# Side-chain replacements in a minibinder against peptide deformylase

The target was peptide deformylase from Roseobacteraceae.

Target sequence: MAGVRSMIRTMREILTILEHPHPCLRTVCAPAKGEVNGLIRGMFDAMYRAPGRGLAAPQVGEPIRLFVMDPSWRDGLPDPRVFVNPEIVARQGHQVNEEACLSIPGTTRRLERARRVVLAYDGRNGRRQESFEGFVAAIVQHEVDHLDGVLILDHPQAA

Starting binder sequence: VPDDSDEGRRRRFREYYEEHAEASLAALIDLYAAGDDPDLLAALLELMRERLREFARDDDGFRF

Predicted structure:
Amino acid sequence: MAGVRSMIRTMREILTILEHPHPCLRTVCAPAKGEVNGLIRGMFDAMYRAPGRGLAAPQVGEPIRLFVMDPSWRDGLPDPRVFVNPEIVARQGHQVNEEACLSIPGTTRRLERARRVVLAYDGRNGRRQESFEGFVAAIVQHEVDHLDGVLILDHPQAA
Amino acid sequence: VPDDSDEGRRRRFREYYEEHAEASLAALIDLYAAGDDPDLLAALLELMRERLREFARDDDGFRF
């Protein structure tokens, strides 16, 4: 146990992003429980190094309901966000974006998403809700899909 | 009482920047998420920008 936890902490600082068809990417993730700070740090490092704008915990071999994102750091406006036990509780409208997935190198899909979502998640002071629109809403939907074992390959190509 | 002049704000920015200049990206993110002082947040943002320049090497386009 101590050796496994030490290896896990080391891997969390330099985490490997798993690639399709790794079975963890198809797992319906369990609720996140307990302390996840080390995993969150490793996930941000992996996301930024890739580089990407979002990363879900199953993509690094942890099948729990957790994702991180930073939609604007490439524009010089870092805004790192963490979502524990996220659930989309409302969807409105439509948009089409080109999406690529860190777990599916070399593949881009044009996907239809809701233009606006309301996301419930565990915050520091209890359950919270937050609205996202446009490009950021597309990231949120992409990452929540990962928590349900859904990949961009599962969606029909939009025109 | 904080000095809200431009000079006071620049001094606080410099002090925060220097205080955290050697912090890891992970530590900067933790502080940024918890903070509510605009001068601290501005300094943390600049430090995060500096750390993130080292990571942004790939031009593979749009990845989520």

Every structure here, and every verdict on whether binding rose, fell or held, was computed rather than measured.

## F62Y

The predicted consequence of F62Y for complex formation was a large loss. In the binder's C-terminal tail, Phe62 had rested against target Glu98 and shared a backbone hydrogen bond with target Ala100. Tyrosine adds only a hydroxyl, which may have been hard to accommodate, but the mutant could not be placed reliably enough to tell.

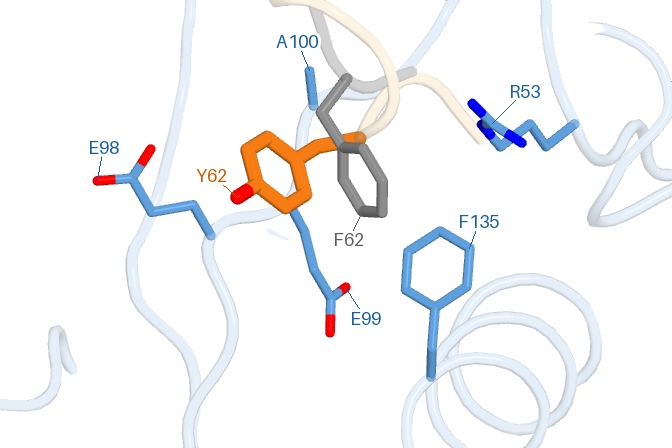
F62Y near target Arg53, Glu98, Glu99, Ala100 and Phe135, with the old side chain gray, the new one orange and target residues blue. Only one of the repeated predictions is pictured each time, with dashes for its possible hydrogen bonds; the discussion ignores those that don't recur across predictions.

## L52F

L52F made the binder far less sticky in the prediction than the starting design, still the running best. Leu52, on the binder's third helix, had nestled against target Tyr48, Trp73 and Pro78. The mutant gave no dependable complex, though a rigid ring may simply have been too bulky for that space.

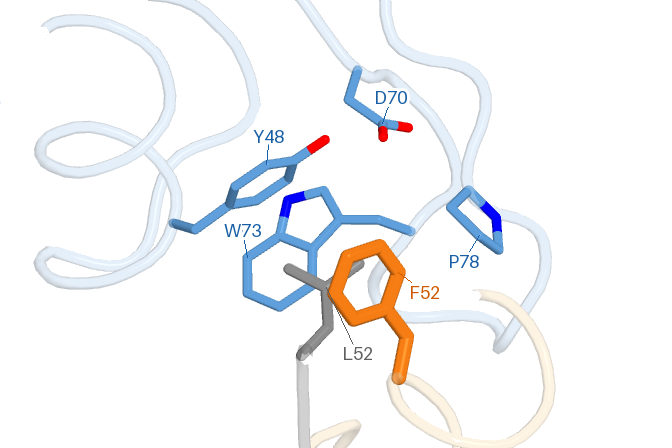
L52F with target Tyr48, Asp70, Trp73 and Pro78.

## F62L

With F62L applied, binding was expected to drop sharply. Leucine kept this tail position hydrophobic but put a branched side chain in place of the ring that had met target Glu98. Hydrophobicity alone was apparently insufficient, although the mutant's placement was too uncertain to show why.

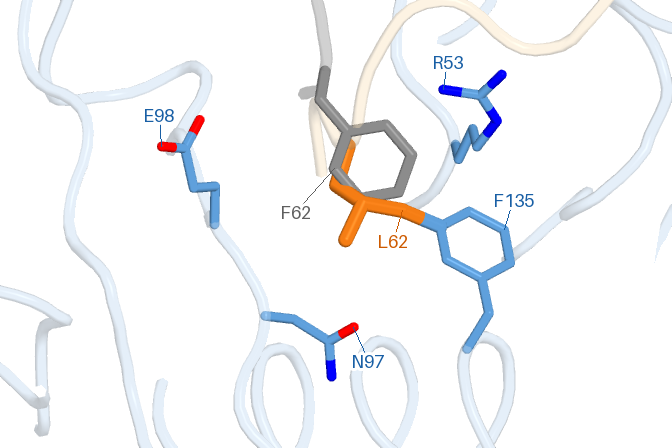
F62L beside target Arg53, Asn97, Glu98 and Phe135.

## L45M

L45M left predicted affinity greatly diminished versus the running best. Leu45, on the binder's third helix, had leaned on Pro78 in a target loop. No trustworthy arrangement emerged for the mutant. Flexible methionine may have given up leucine's fit without offering a strong polar interaction in return.

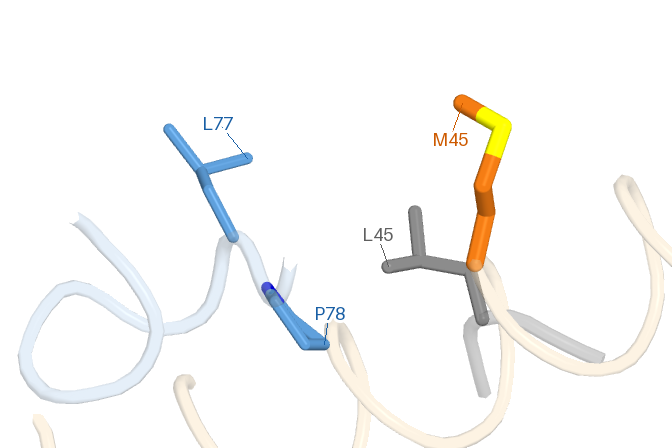
L45M overlaid on the earlier design's pose, with target Leu77 and Pro78.

## F55S

For F55S, the computed effect on complex formation was a heavy loss. Phe55, also on the binder's third helix, had lain against target Tyr48 and Arg49. Small, polar serine probably could not cover that surface, though the mutant's own contacts remained unresolved.

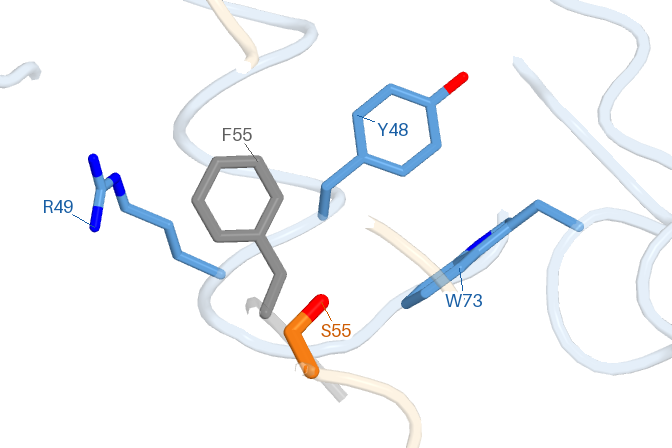
F55S with target Tyr48, Arg49 and Trp73.

## R49A

R49A rendered the modelled binder much less sticky toward the target. The binder's Arg49 had reached from the third helix to touch target Gly76 and Pro78 and hydrogen-bond to the Gly76 backbone. Alanine has neither that reach nor a side-chain donor, which may explain why no convincing complex formed.

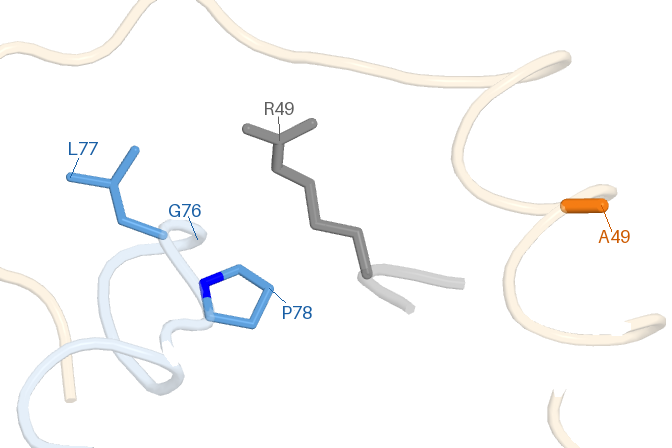
R49A superimposed on the earlier design's pose, near target Gly76, Leu77 and Pro78.

## F64I

When F64I was applied, predicted binding went down steeply. The binder's last residue, Phe64, had sat among target Glu99, Phe135, Ala138, Ile139 and His142, with a backbone hydrogen bond to target Ala100. Isoleucine branches close to the backbone and may have fitted this pocket poorly, but there was no reliable structure to confirm it.

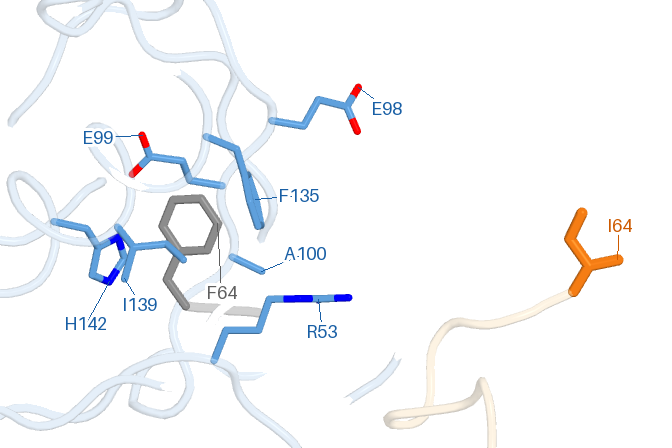
F64I laid onto the earlier design's pose, with target residues including Glu99, Ala100, Phe135, Ile139 and His142.

## L25K

After L25K, computed affinity stood far below the running best. Leu25, on the binder's second helix, had made a hydrophobic contact with target Tyr48. The mutant's position on the target was uncertain, and the cost of partly burying a lysine charge is one plausible cause. None of the replacements so far was kept.

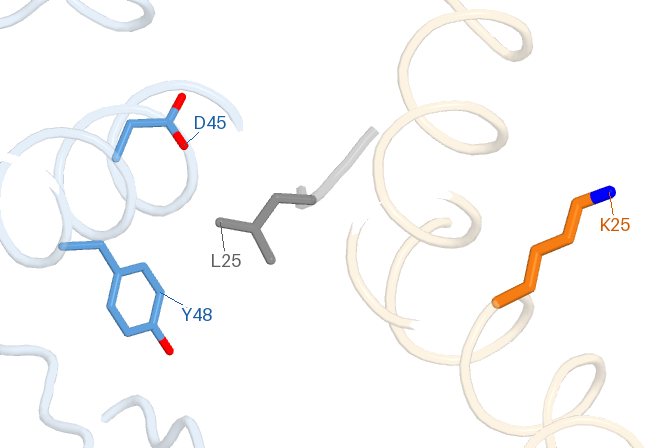
L25K overlaid on the earlier design's pose, beside target Asp45 and Tyr48.

## A33L

A33L brought a large predicted gain in complex formation. Ala33, on the binder's second helix, had only grazed target Arg124, whereas leucine reached Val82 on a target strand. The longer side chain probably covered hydrophobic surface that alanine had left open. This mutant became the running best.

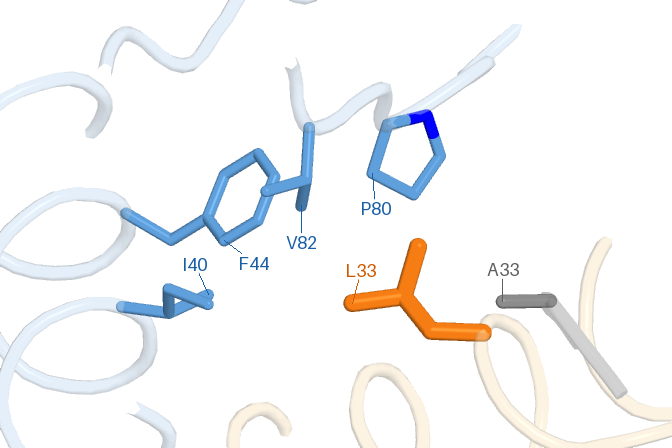
A33L with target Ile40, Phe44, Pro80 and Val82.

## L33W

L33W was predicted to make the new running best far less sticky. Tryptophan kept the contact with target Val82, added contacts with target Asn37 and Ile40, and hydrogen-bonded to Asn37 and, through its backbone, to target Arg124. Elsewhere, however, binder Leu25, Ile29 and Arg63 lost their packing against target Tyr48, Pro80 and Pro51, respectively. The big ring seems to have won local contacts by disturbing the wider fit, and Leu33 stayed.

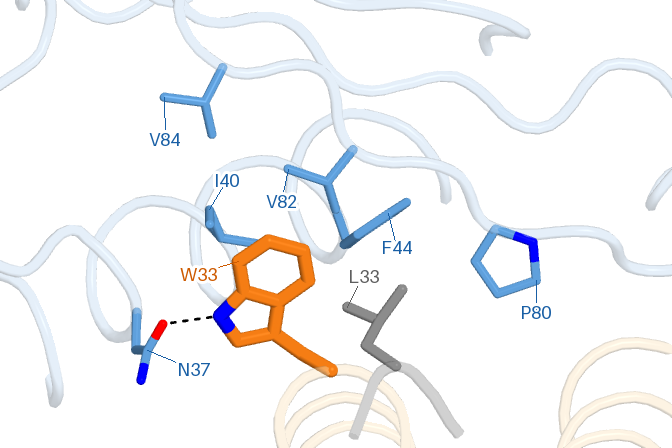
L33W among target Asn37, Ile40, Phe44, Pro80, Val82 and Val84.

## I29W

With I29W in place, modelled binding fell a long way. In the running best, Ile29 on the second helix had fitted against target Phe44, Tyr48 and Pro80. That hydrophobic patch probably lacked room for tryptophan, although no credible bound structure was available to show a clash.

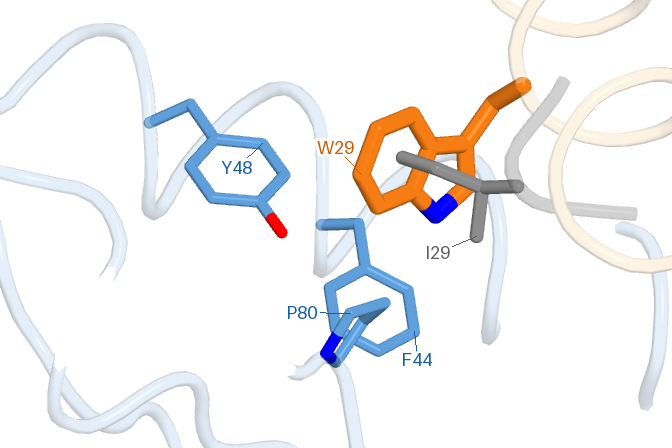
I29W facing target Phe44, Tyr48 and Pro80.

## F62P

F62P roughly retained the predicted affinity of the running best, where binder Phe62 had touched target Glu98, Glu99 and Ala100. Proline lost that packing but preserved the backbone hydrogen bond to Ala100. Nearby, binder Asp59 traded packing for a backbone hydrogen bond with target Arg74, while binder Arg63 lost its hydrogen bond to target Ala50 and its packing against target Pro51.

The aromatic ring was therefore dispensable in this background. Proline may have compensated by restraining the tail, which tyrosine and leucine could not do. It was not carried forward.

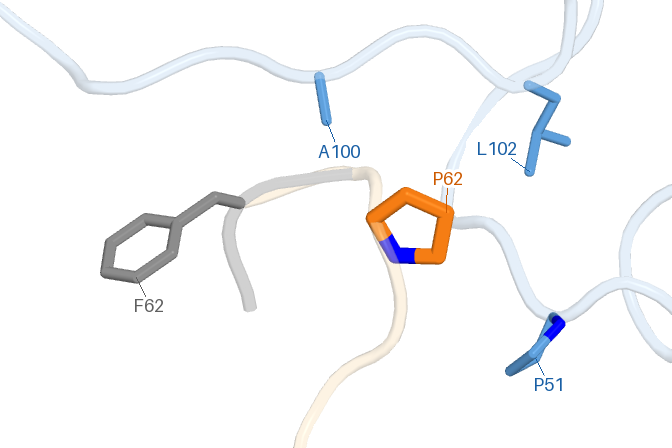
F62P with the old binder laid onto the new pose, near target Pro51, Ala100 and Leu102.

## A27E

A27E made no real difference to computed complex formation. Neither alanine nor glutamate at this second-helix position kept up any contact with the target, which probably explains the tolerance for a charge. Binder Ile29 lost its contact with target Pro80 at no evident cost, and the running best was unchanged.

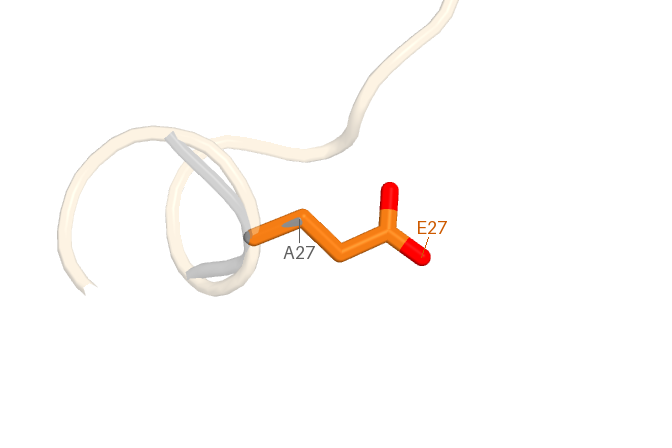
A27E, with no target residue close enough to be drawn.

## A26E

A26E left the binder about as sticky as before in the prediction. Ala26, on the second helix, had just brushed target Arg12 and Arg41. Glutamate settled against Arg41 but formed no salt bridge, suggesting that merely bringing opposite charges close was not enough. The replacement was not kept.

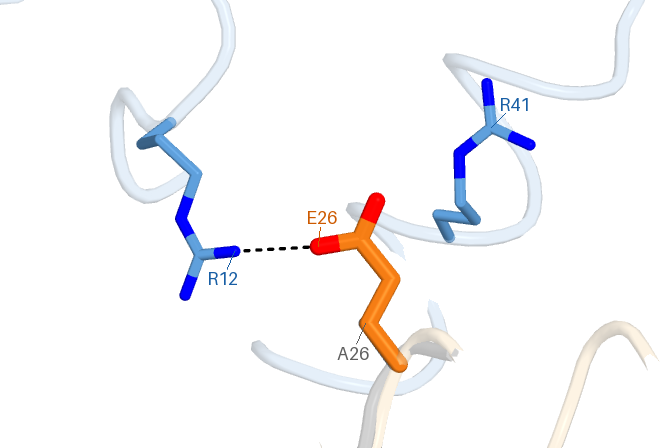
A26E beside target Arg12 and Arg41.

## D30E

When D30E was applied, predicted binding went up. Both aspartate and glutamate at this second-helix position lay against target Arg41 and formed a salt bridge with it, so the contacts did not explain the gain. The extra methylene may have let the charges pair with less strain. Glu30 joined Leu33 in the running best.

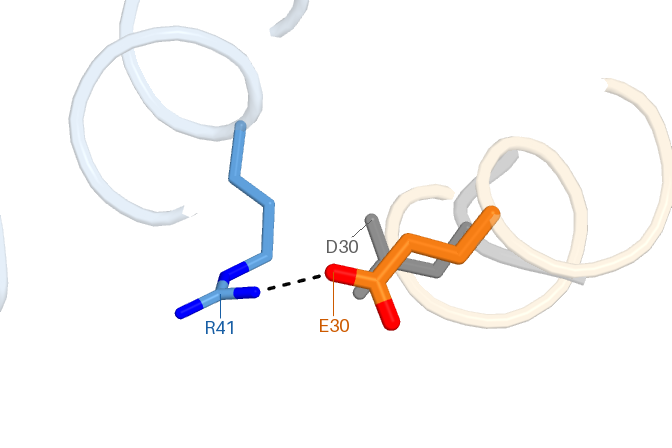
D30E with target Arg41.

## F64S

With F64S, modelled affinity remained about level with the running best. Serine gave up the terminal ring's contacts with target Glu99, Phe135, Ala138 and Ile139, but still touched target Gly54 and His142 and kept the backbone bond to target Ala100. It gained a hydrogen bond to target Glu143 and backbone hydrogen bonds to target Gln59 and His142. The backbone bond to Gly54 disappeared, as did links from binder Arg57 to target Arg74 and some from binder Arg63 to target Ala50 and Pro51.

The new polar bonds plausibly offset these losses, an exchange less available to bulkier, nonpolar isoleucine. The running best kept Phe64.

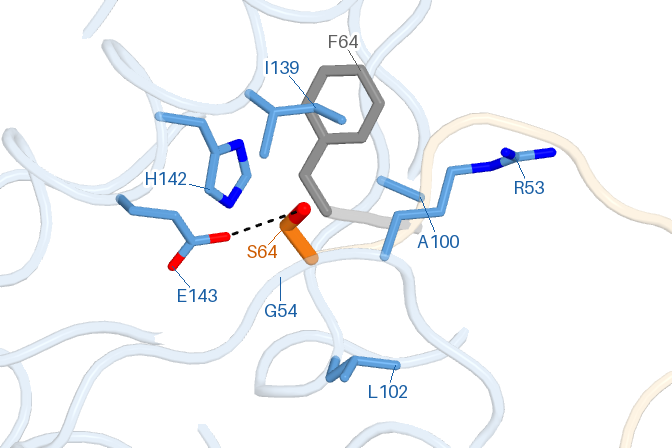
F64S among target Arg53, Gly54, Ala100, Leu102, Ile139, His142 and Glu143.

## F55L

The expected consequence of F55L for complex formation was a loss. In the running best, Phe55 had spanned target Tyr48, Arg49 and Trp73. Leucine held on to the two aromatic residues but no longer reached the arginine, and binder Arg57 lost its backbone hydrogen bond to target Arg74. Together with the larger drop for serine, this suggested that the site rewarded a broad hydrophobic face. Phe55 stayed.

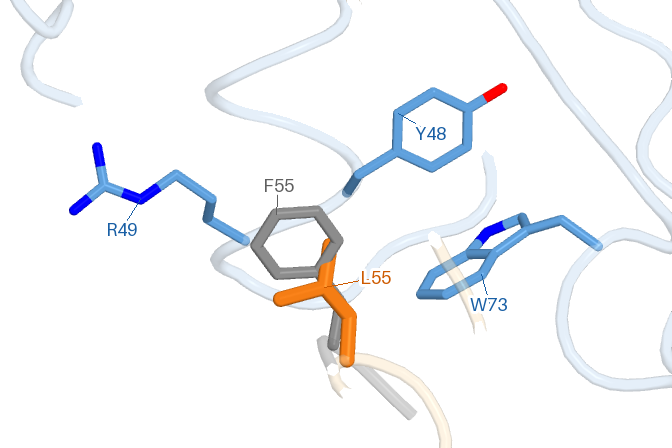
F55L against target Tyr48, Arg49 and Trp73.

## L45R

L45R rendered the binder stickier toward the target, as modelled. Where leucine on the third helix had simply rested on target Pro78, arginine hydrogen-bonded to the backbone of target Leu77 and Pro78. Binder Leu33 also picked up a contact with target Arg81. Arginine can donate hydrogen bonds to a loop's exposed carbonyls, which may be why it helped where methionine had not. The replacement was kept.

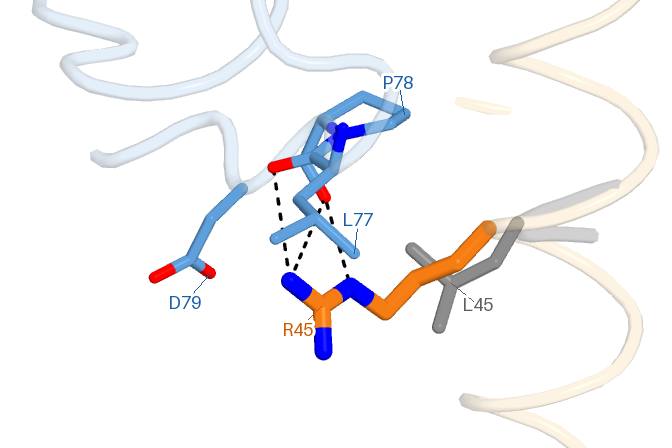
L45R with target Leu77, Pro78 and Asp79.

## The best design and what the target favored

The best design combined A33L, D30E and L45R, and its predicted binding ranked far above that of the starting design.

Final sequence: VPDDSDEGRRRRFREYYEEHAEASLAALIELYLAGDDPDLLAALRELMRERLREFARDDDGFRF

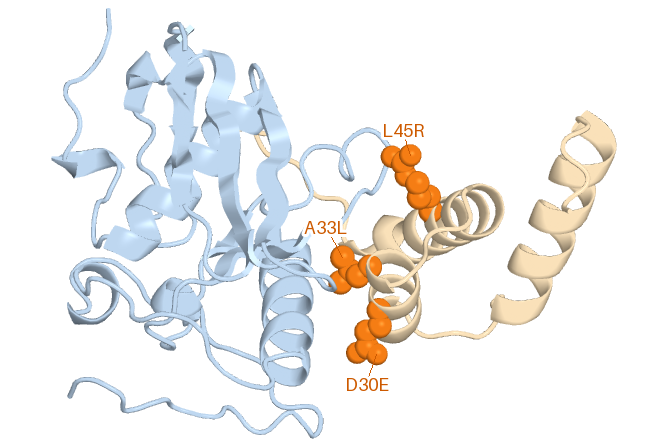
The whole final complex, with the target pale blue, the binder pale orange and the side chains changed by A33L, D30E and L45R as orange spheres.

On the binder's second helix, the predictions favored medium-sized hydrophobic residues: Leu25, Ile29 and Leu33, facing the target surface around Phe44, Tyr48, Pro80 and Val82. Binder position 30 paired with target Arg41, and did better as glutamate than as aspartate.

On the third helix, they favored Leu52 and an aromatic Phe55 against target Tyr48 and Trp73, with arginines at binder positions 45 and 49 along the target loop from Gly76 to Pro78. In the tail, the tolerated replacements both preserved backbone hydrogen bonds to target Ala100. Phenylalanine or proline served at binder position 62, and phenylalanine or serine at 64.

The predictions argued against tryptophan at binder positions 29 and 33, phenylalanine at 52, lysine at 25, methionine at 45, and the smaller residues tried at 49 and 55. They also disfavored seemingly mild replacements in the tail: tyrosine or leucine at 62, and isoleucine at 64.